Researcher: What is the target here, and where does the binder sit on it?

Modeller: The target is a GAF domain-containing protein from Phyllobacteriaceae, and the sequence shown may be just one domain of it. The binder is a 92-residue minibinder, a bundle of helices that meets the target through helix 2 and helix 3. The site mixes greasy and charged patches. Leu27, Phe29, Tyr38, Cys41 and Pro43 offer greasy surface, Arg37, Lys46 and Arg77 are positive, and Glu20 and Asp21 are negative. Everything below, poses and binding outcomes alike, is estimated by computation from predicted interfaces; none of it has been measured.

Researcher: These are the two sequences to start from.
Target: MTMKLSGHDVDLDEPATVYEDRFTPGLFFSHLSQAIRYVACIPIGKQSGSVSIVSQSGLQFGVAEINVLHDHLLRSRAAKANPTAF
Starting binder, the first baseline: SEEEELEEEERRLMAEMEEFAENLIEEIRRAIREPSPEAVAEIQRRIRRFFEFLDEAEEVSEKVYERGMERLHEILDLFIELKEKVERRLAA

Folding the sequences together gives this model.
């Protein structure tokens, strides 16, 4: 799935790596969407200001971009949670 | 019935999720008592596996997923505490 963010085409299915802080090893995810959800689980009061995600295509996402992308994923999840019938 | 099978799978996944979370919490608490960079790396990898488990479980039950995310939040809070202790020991 792709979407535009600040004029860039963002592929939420491509691989990505989370850098939680400067001292923790990068954590690889098969999909950018997974990386975004993982970061969103980090307690906000304890999240490093240098947290970032780097996609395989080379895009870098800081806190602001991660929040926007996560909000999009929540909207998509809410639509999925409202199924029609069995 | 198919509904009965899905409910049974949900119960099994819930129990598995809680066991995974409890074991991980206990491992982090033990590591906090003897902090090391090796423990951080190992625990980070297990946290990723727990997250991946939750992704797969979501296809069966949103209830398991949502509860698991609450447990993951708790786990990450403890993991941050461990990382802080390791950083302090290395700085000393």
């Amino acid at each position: 799935m792709t979407m535009k963010l600040s004029g860039h085409d963002v592929d939420l299915d491509e691989p990505a790596t989370v850098y939680e802080d400067r001292f923790t090893p990068g954590l690889f995810f098969s999909h950018l969407s997974q990386a975004i959800r993982y970061v969103a689980c980090i307690p906000i009061g304890k999240q490093s200001g240098s947290v970032s995600i780097v996609s395989q295509s080379g895009l870098q996402f800081g806190v602001a971009e991660i929040n926007v992308l996560h909000d999009h994923l929540l909207r998509s999840r809410a639509a999925k949670a409202n199924p029609t019938a069995f | 019935s198919e509904e009965e099978e899905l409910e049974e799978e949900e119960r099994r996944l819930m129990a598995e999720m809680e066991e995974f979370a409890e074991n991980l919490i206990e491992e982090i608490r033990r590591a906090i008592r003897e902090p090391s960079p090796e423990a951080v790396a190992e625990i980070q990898r297990r946290i990723r596996r727990f997250f991946e488990f939750l992704d797969e479980a979501e296809e069966v039950s949103e209830k398991v997923y949502e509860r698991g995310m609450e447990r993951l939040h708790e786990i990450l809070d403890l993991f941050i505490e461990l990382k802080e202790k390791v950083e302090r020991r290395l700085a000393a």

Researcher: Step one is on helix 2. Phenylalanine 51 packs against the target's Phe29, Gln34, Arg37 and Tyr38. If you have time, could you check whether phenylalanine 51 to asparagine gives the target a stronger partner than the baseline?

Modeller: No, a far weaker one is predicted, so the baseline stays. The model can't settle on a reliable pose, so there are no new contacts to read. A likely reason is that small, polar asparagine can't replace a large aromatic ring on this surface.

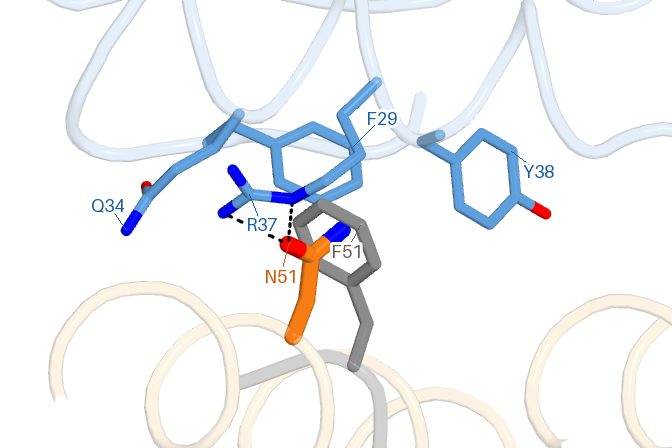
Phenylalanine 51 to asparagine, with the old side chain in gray, the new one in orange and the target's Phe29, Gln34, Arg37 and Tyr38 in blue. Dashes in these pictures mark polar contacts in a single prediction; the description keeps to bonds found in a majority of the models.

Researcher: Step two moves to helix 3, where tyrosine 65 sits near the target's Arg37 and Arg77 without a firm contact to either. Could you describe how the tyrosine 65 to phenylalanine variant fares against the baseline?

Modeller: It is predicted to fare about equally, and the baseline stays. Phe65 is still only near Arg37, while the binder's Glu58 picks up a salt bridge with that arginine. The mutation removes just a hydroxyl, which probably wasn't doing much for binding.

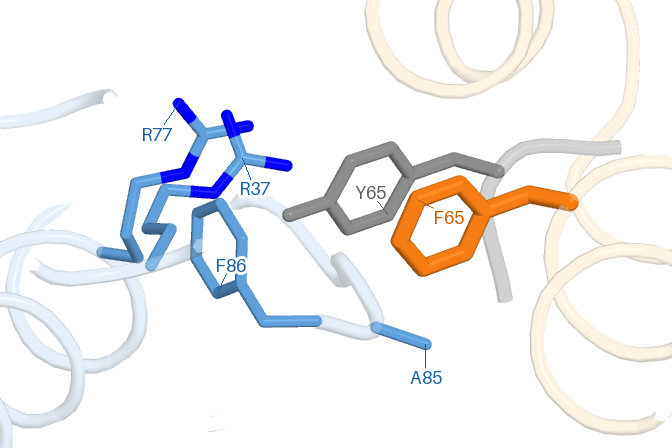
Tyrosine 65 to phenylalanine, beside the target's Arg37, Arg77, Ala85 and Phe86.

Researcher: Step three is histidine 73 on helix 3. It hydrogen-bonds to the backbone of the target's Cys41 and packs on Pro43. Real talk, is histidine 73 to tryptophan bad news for binding?

Modeller: Yes, predicted binding suffers, and the baseline stays. Trp73 still packs on Pro43, but the hydrogen bond to Cys41 is gone. Elsewhere, the binder's Tyr65 gains a hydrogen bond to Arg37. Tryptophan's extra bulk may fit poorly here, though the contacts alone don't settle it.

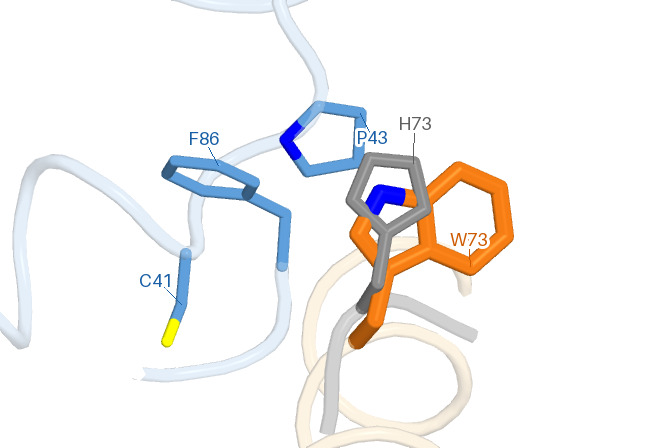
Histidine 73 to tryptophan, with the target's Cys41, Pro43 and Phe86.

Researcher: Step four returns to tyrosine 65, still loosely placed near Arg37 and Arg77. Does tyrosine 65 to isoleucine give the target a stronger partner than the baseline?

Modeller: Yes, a stronger partner is predicted, and this variant becomes the baseline. Ile65 packs on the target's Phe86, as do the binder's Phe51 and Met69, and Glu58 gains a hydrogen bond to Asn82. There are losses too: His73 gives up its hydrogen bond to Cys41, and Leu76 its packing on Ile42. The gain probably comes from a greasy side chain meeting a greasy ring.

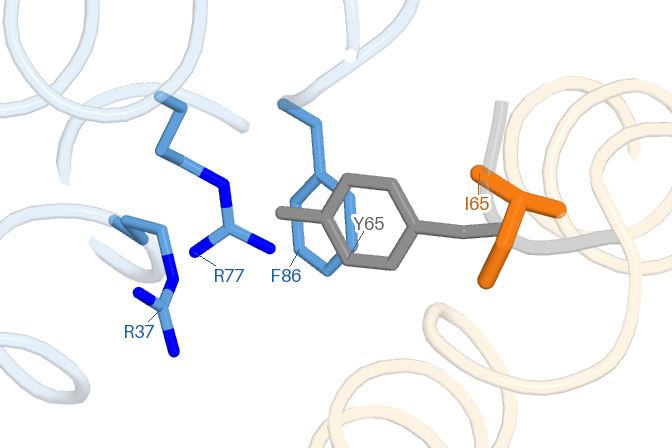
Tyrosine 65 to isoleucine, with the target's Arg37, Arg77 and Phe86.

Researcher: Step five is arginine 48 on helix 2. It packs on the target's Leu27 and Phe29 and hydrogen-bonds to the backbone of Phe28. How does the arginine 48 to methionine variant fare?

Modeller: It fares far worse by prediction, so the baseline stays. Again there is no dependable pose, and so no contacts to compare. Methionine is greasy enough for Leu27 and Phe29, but its side chain can't supply arginine's hydrogen bond, which may be what is missed.

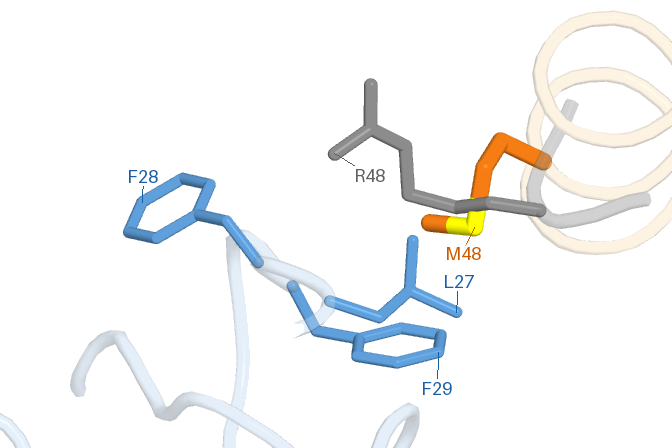
Arginine 48 to methionine, with the target's Leu27, Phe28 and Phe29.

Researcher: In step six, phenylalanine 79 on helix 3 lies near the target's Glu20 but makes little contact with it. Is phenylalanine 79 to aspartate bad news?

Modeller: Yes, predicted binding drops sharply, and the baseline stays. Asp79 places a negative charge close to Glu20, also negative. Repulsion may contribute, but the mutation also removes a large greasy side chain, so charge need not be the whole story.

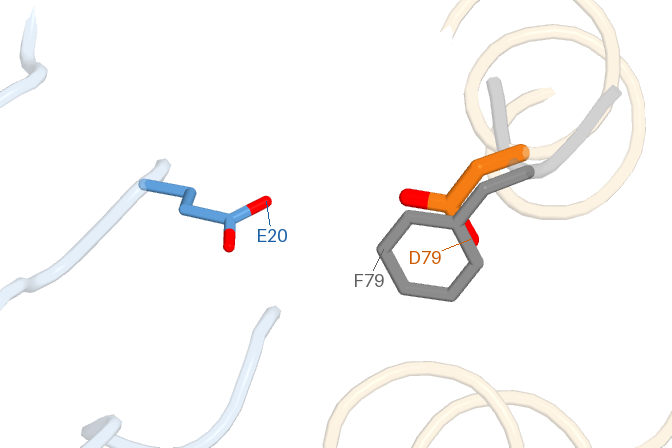
Phenylalanine 79 to aspartate, with the target's Glu20.

Researcher: Step seven is one turn away on the same helix. Isoleucine 80 packs on the target's Pro43 and Lys46. Would isoleucine 80 to glycine make a stronger partner than the baseline?

Modeller: Yes, a stronger one is predicted, and it becomes the baseline. Gly80 itself is merely near Lys46. Around it, Leu76 now packs on Tyr38 and Ile42, and the backbone of Asp77 hydrogen-bonds to Lys46, while Glu58 loses its hydrogen bond to Asn82. Removing the side chain may give these neighbours room to settle closer.

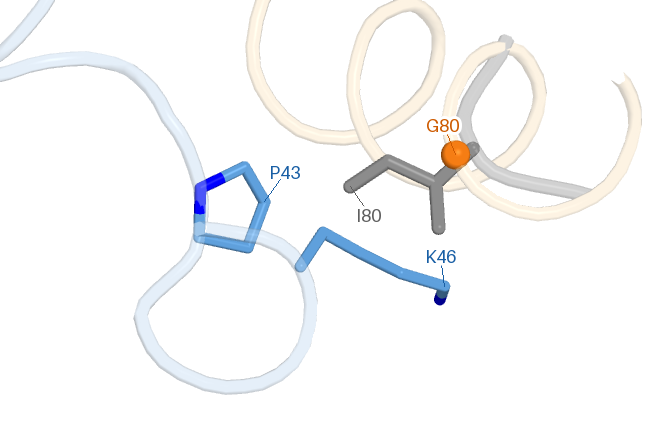
Isoleucine 80 to glycine, with the target's Pro43 and Lys46.

Researcher: Step eight is aspartate 55 on helix 2, with a hydrogen bond to the target's Gln34 and a salt bridge to Arg37. How does aspartate 55 to valine compare with the baseline?

Modeller: It is predicted to fare far worse, and the baseline stays. Val55 sits near Gln34 without a real contact, and the Asp77 backbone bond to Lys46 disappears as well. Valine can neither pair with Arg37's charge nor hydrogen-bond through its side chain, which likely explains much of the loss.

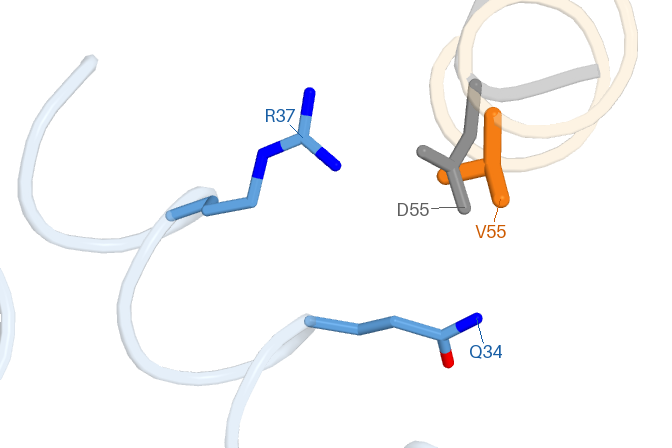
Aspartate 55 to valine, with the target's Gln34 and Arg37.

Researcher: Step nine is glutamate 58, also on helix 2, which packs on the target's Arg77 and forms a salt bridge with it. Is glutamate 58 to valine bad news for binding?

Modeller: No, it's neutral news: predicted binding is about the same, and the baseline stays. Val58 packs on Phe86 instead, and Asp77's backbone bond to Lys46 is lost. The new greasy contact may make up for the missing charge pair.

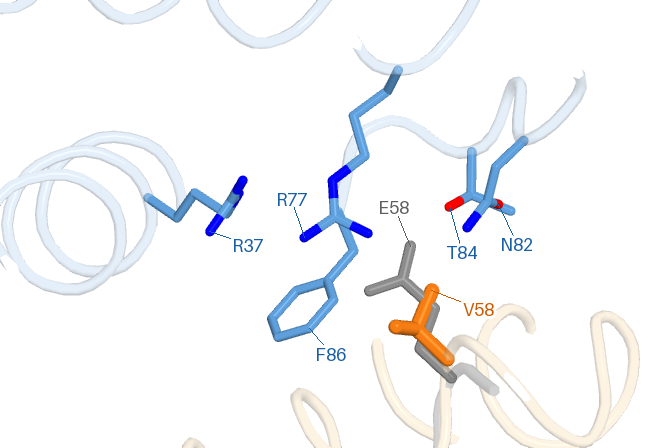
Glutamate 58 to valine, with the target's Arg37, Arg77, Asn82, Thr84 and Phe86.

Researcher: Step ten keeps to that position, with the same contacts to Arg77 at stake. Does glutamate 58 to glutamine give the target a stronger partner?

Modeller: No, an equivalent one is predicted, so the baseline stays. Gln58 hydrogen-bonds to Arg77 and packs on Ala85, and the binder's Leu54 now packs on Phe86. Glutamine has no charge but is still polar, so it can plausibly keep a hold on the arginine.

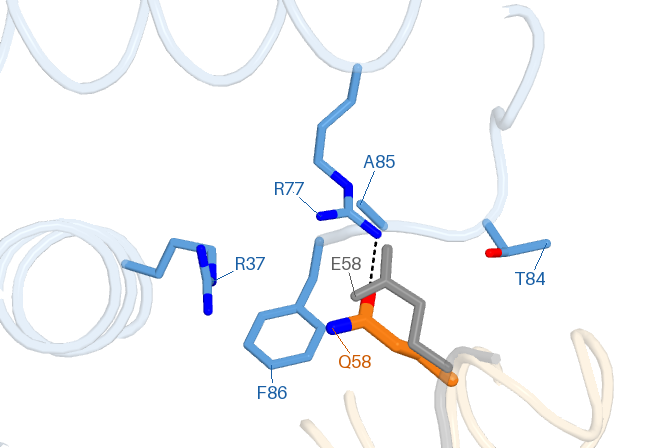
Glutamate 58 to glutamine, with the target's Arg37, Arg77, Thr84, Ala85 and Phe86.

Researcher: Step eleven goes back to histidine 73, which in the current baseline packs on the target's Pro43. How does histidine 73 to aspartate fare?

Modeller: Far worse, according to the prediction, and the baseline stays. Asp73 comes near Pro43 and Lys46 without firmly engaging either, and the Asp77 backbone bond to Lys46 is lost. A small charged side chain is probably a poor match for proline's greasy surface.

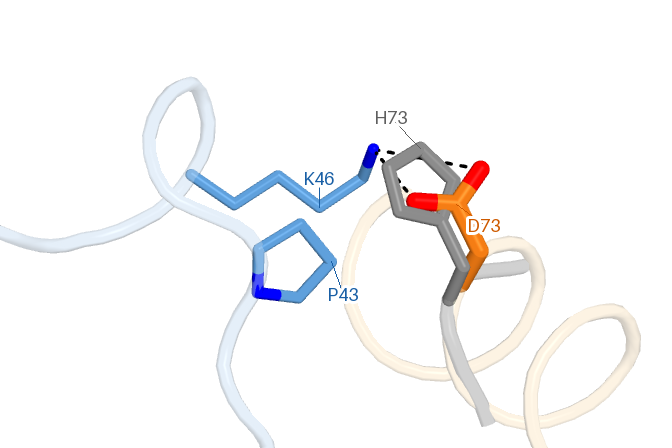
Histidine 73 to aspartate, with the old binder laid onto the new pose and the target's Pro43 and Lys46 shown.

Researcher: Step twelve revisits phenylalanine 79, near Glu20, this time with the opposite charge. Is phenylalanine 79 to lysine bad news?

Modeller: Yes, predicted binding falls a long way, and the baseline stays. That is despite new contacts: Lys79 forms a salt bridge with Glu20 and a hydrogen bond to Tyr38, and Lys83 hydrogen-bonds to Thr24. Against that, Gln44 loses its hydrogen bond to Glu20, His73 its packing on Pro43 and Leu76 its packing on Ile42. Since either charge does badly here, the greasy phenylalanine itself seems to matter, perhaps inside the binder.

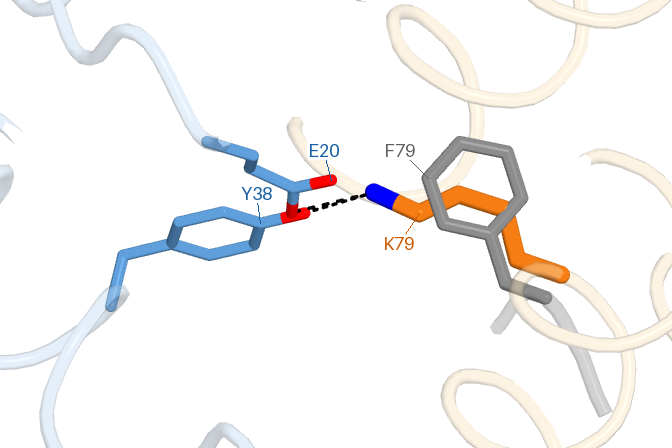
Phenylalanine 79 to lysine, with the target's Glu20 and Tyr38.

Researcher: Step thirteen is glutamate 52 on helix 2, which has no lasting contact with the target. Could glutamate 52 to leucine make a stronger partner than the baseline?

Modeller: Yes, a stronger partner is predicted, and this becomes the baseline. Leu52 packs on the target's Phe29, and neighbouring Phe51 adds packing on Cys41. An idle charged side chain gives way to a greasy one beside an aromatic ring, which is a likely source of the gain.

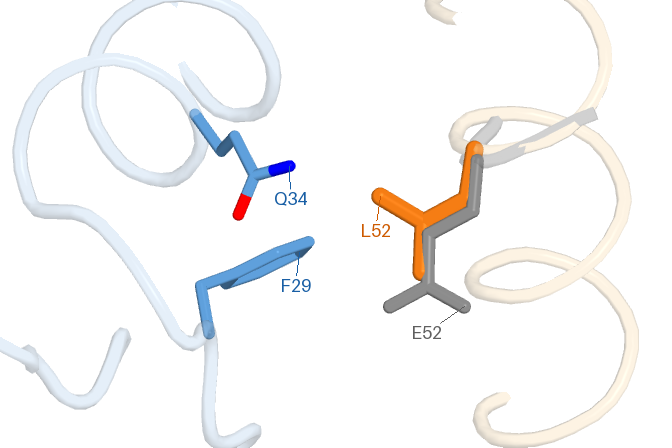
Glutamate 52 to leucine, with the target's Phe29 and Gln34.

Researcher: In step fourteen, leucine 76 on helix 3 packs on the target's Tyr38, Cys41, Ile42 and Pro43. How does leucine 76 to glutamine fare?

Modeller: About equally, by prediction, and the baseline stays. Gln76 keeps Ile42 and Pro43. Ile47 now packs on Tyr38 and Met69 on Cys41, though Lys83 stops packing on Thr24. Those two greasy neighbours may be covering for the leucine.

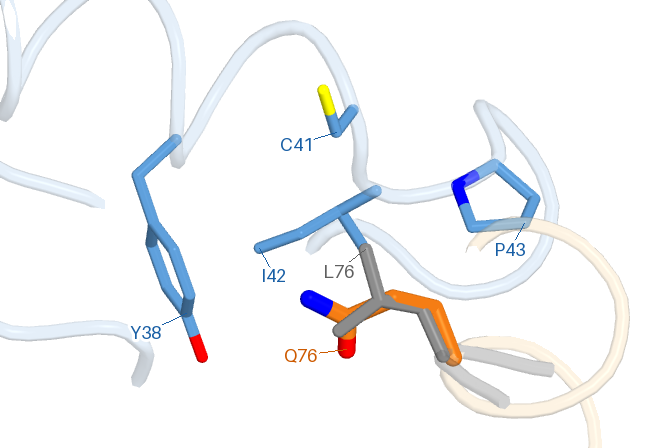
Leucine 76 to glutamine, with the target's Tyr38, Cys41, Ile42 and Pro43.

Researcher: Step fifteen is aspartate 77, which holds the target's Lys46 through a salt bridge and a backbone hydrogen bond. Is aspartate 77 to glutamate bad news?

Modeller: No, it's neutral: little change is predicted, and the baseline stays. Glu77 packs on Pro43, and Glu84 takes over the salt bridge with Lys46. Phe51 and Met69 lose Phe86, and Leu76 loses Tyr38. Lys46 still has an acidic partner, which may be why the swap is tolerated.

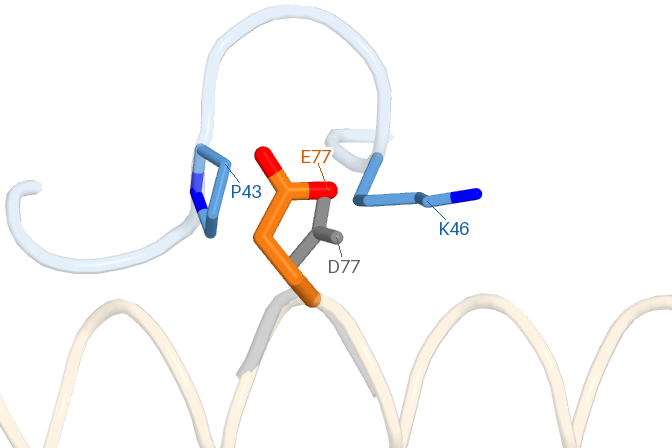
Aspartate 77 to glutamate, with the target's Pro43 and Lys46.

Researcher: Step sixteen is glutamate 58 again, now with a salt bridge to the target's Arg77 and a hydrogen bond to Asn82. Does glutamate 58 to aspartate give a stronger partner?

Modeller: No, an equivalent one is expected, and the baseline stays. The shorter Asp58 keeps no lasting contact with the target. With valine and glutamine also level here, the interface seems not to depend much on this position.

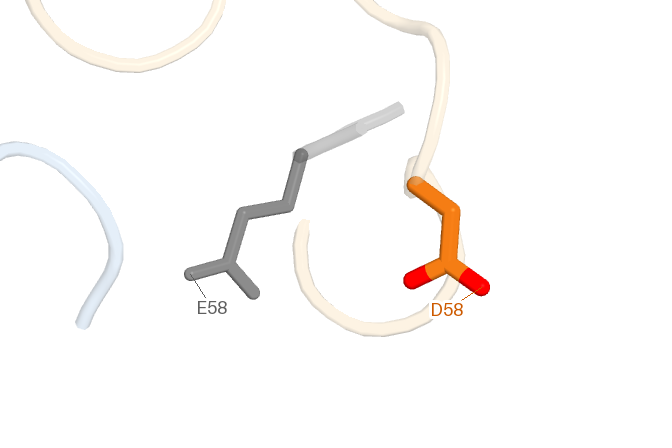
Glutamate 58 to aspartate, with the old binder laid onto the new pose and no target residue close enough to be drawn.

Researcher: Step seventeen is glutamate 84, near the end of helix 3 and loosely placed by the target's Lys46. How does glutamate 84 to arginine compare?

Modeller: It is predicted to fare worse, and the baseline stays. Arg84 sets a positive charge close to Lys46, and repulsion is the likely problem. Ile47 gains packing on Tyr38, but Asp55 loses its hydrogen bond to Gln34, His73 its packing on Pro43 and Leu76 its packing on Tyr38.

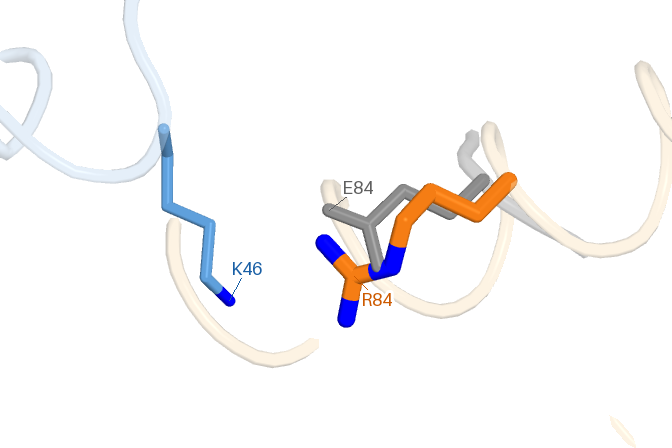
Glutamate 84 to arginine, with the target's Lys46.

Researcher: Step eighteen revisits arginine 48, with its packing on Leu27 and Phe29 and its hydrogen bond to Phe28's backbone. Is arginine 48 to lysine bad news?

Modeller: No, neutral news: predicted binding holds about level, and the baseline stays. Lys48 keeps all three of those contacts, though Asp55 loses its hydrogen bond to Gln34. Lysine is also long and positive, so it can plausibly do the same job where methionine can't.

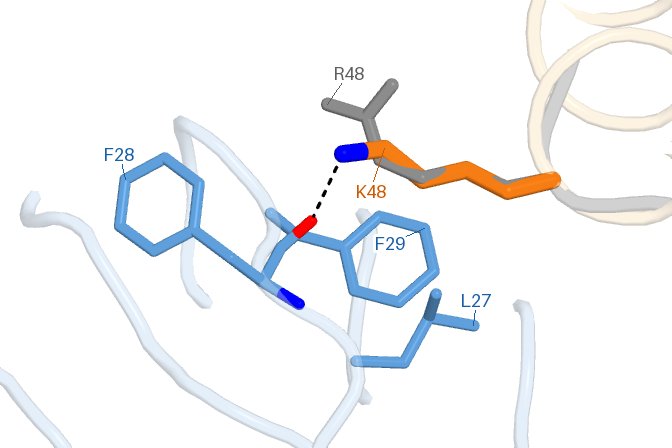
Arginine 48 to lysine, with the target's Leu27, Phe28 and Phe29.

Researcher: Step nineteen is glutamate 87, further along helix 3, which packs on the target's Phe23. Is glutamate 87 to glutamine a stronger partner than the baseline?

Modeller: No, an equivalent one is predicted, and the baseline stays. Gln87 packs on Phe23 just as the glutamate does, so the negative charge probably adds little here.

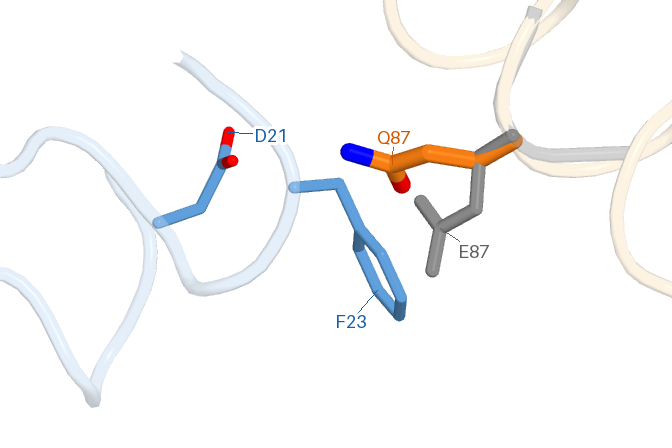
Glutamate 87 to glutamine, with the target's Asp21 and Phe23.

Researcher: So which design ends up best?

Modeller: The one carrying isoleucine 65, glycine 80 and leucine 52 together. It is predicted to bind far better than the starting design, with a confident modelled interface.
Final binder: SEEEELEEEERRLMAEMEEFAENLIEEIRRAIREPSPEAVAEIQRRIRRFFLFLDEAEEVSEKVIERGMERLHEILDLFGELKEKVERRLAA

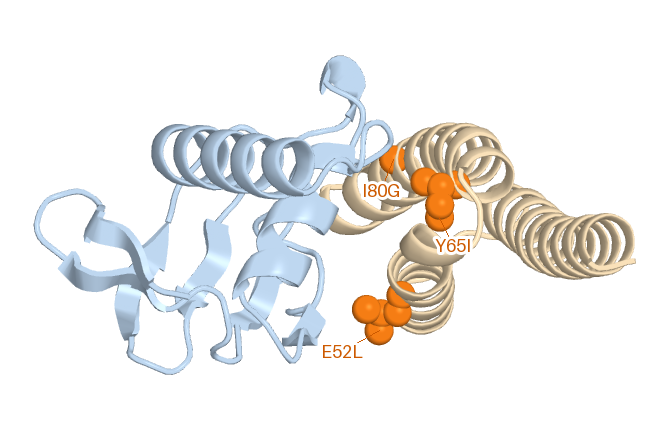
The whole final complex, with the target in pale blue, the binder in pale orange and the side chains that differ from the start as orange spheres.

Researcher: What does this target want from a binder?

Modeller: On helix 2, the predictions favor a large aromatic at 51, against Phe29 and Tyr38, and an acid at 55 for Arg37 and Gln34. Position 48 wants a long, positive side chain that covers Leu27 and Phe29 and also hydrogen-bonds to Phe28's backbone; grease alone falls short. Leucine at 52 adds useful packing on Phe29.

On helix 3, isoleucine at 65 suits Phe86 better than either aromatic tried. Histidine is the best of three choices at 73, beside Pro43, and glycine at 80 appears to help its neighbours. Phenylalanine 79 is worth keeping, since both charged replacements do badly, even the one that pairs with Glu20.

Positions 58, 76, 77 and 87 tolerate the changes tried, so they offer some freedom. Gln44 and Lys83 make polar contacts around Glu20, but neither is mutated here, so their importance is untested. The main things to avoid are a positive charge at 84, near Lys46, and losing the acid at 55 or the aromatic at 51. A new contact is no guarantee either: lysine 79 gains two and is still predicted to bind far worse.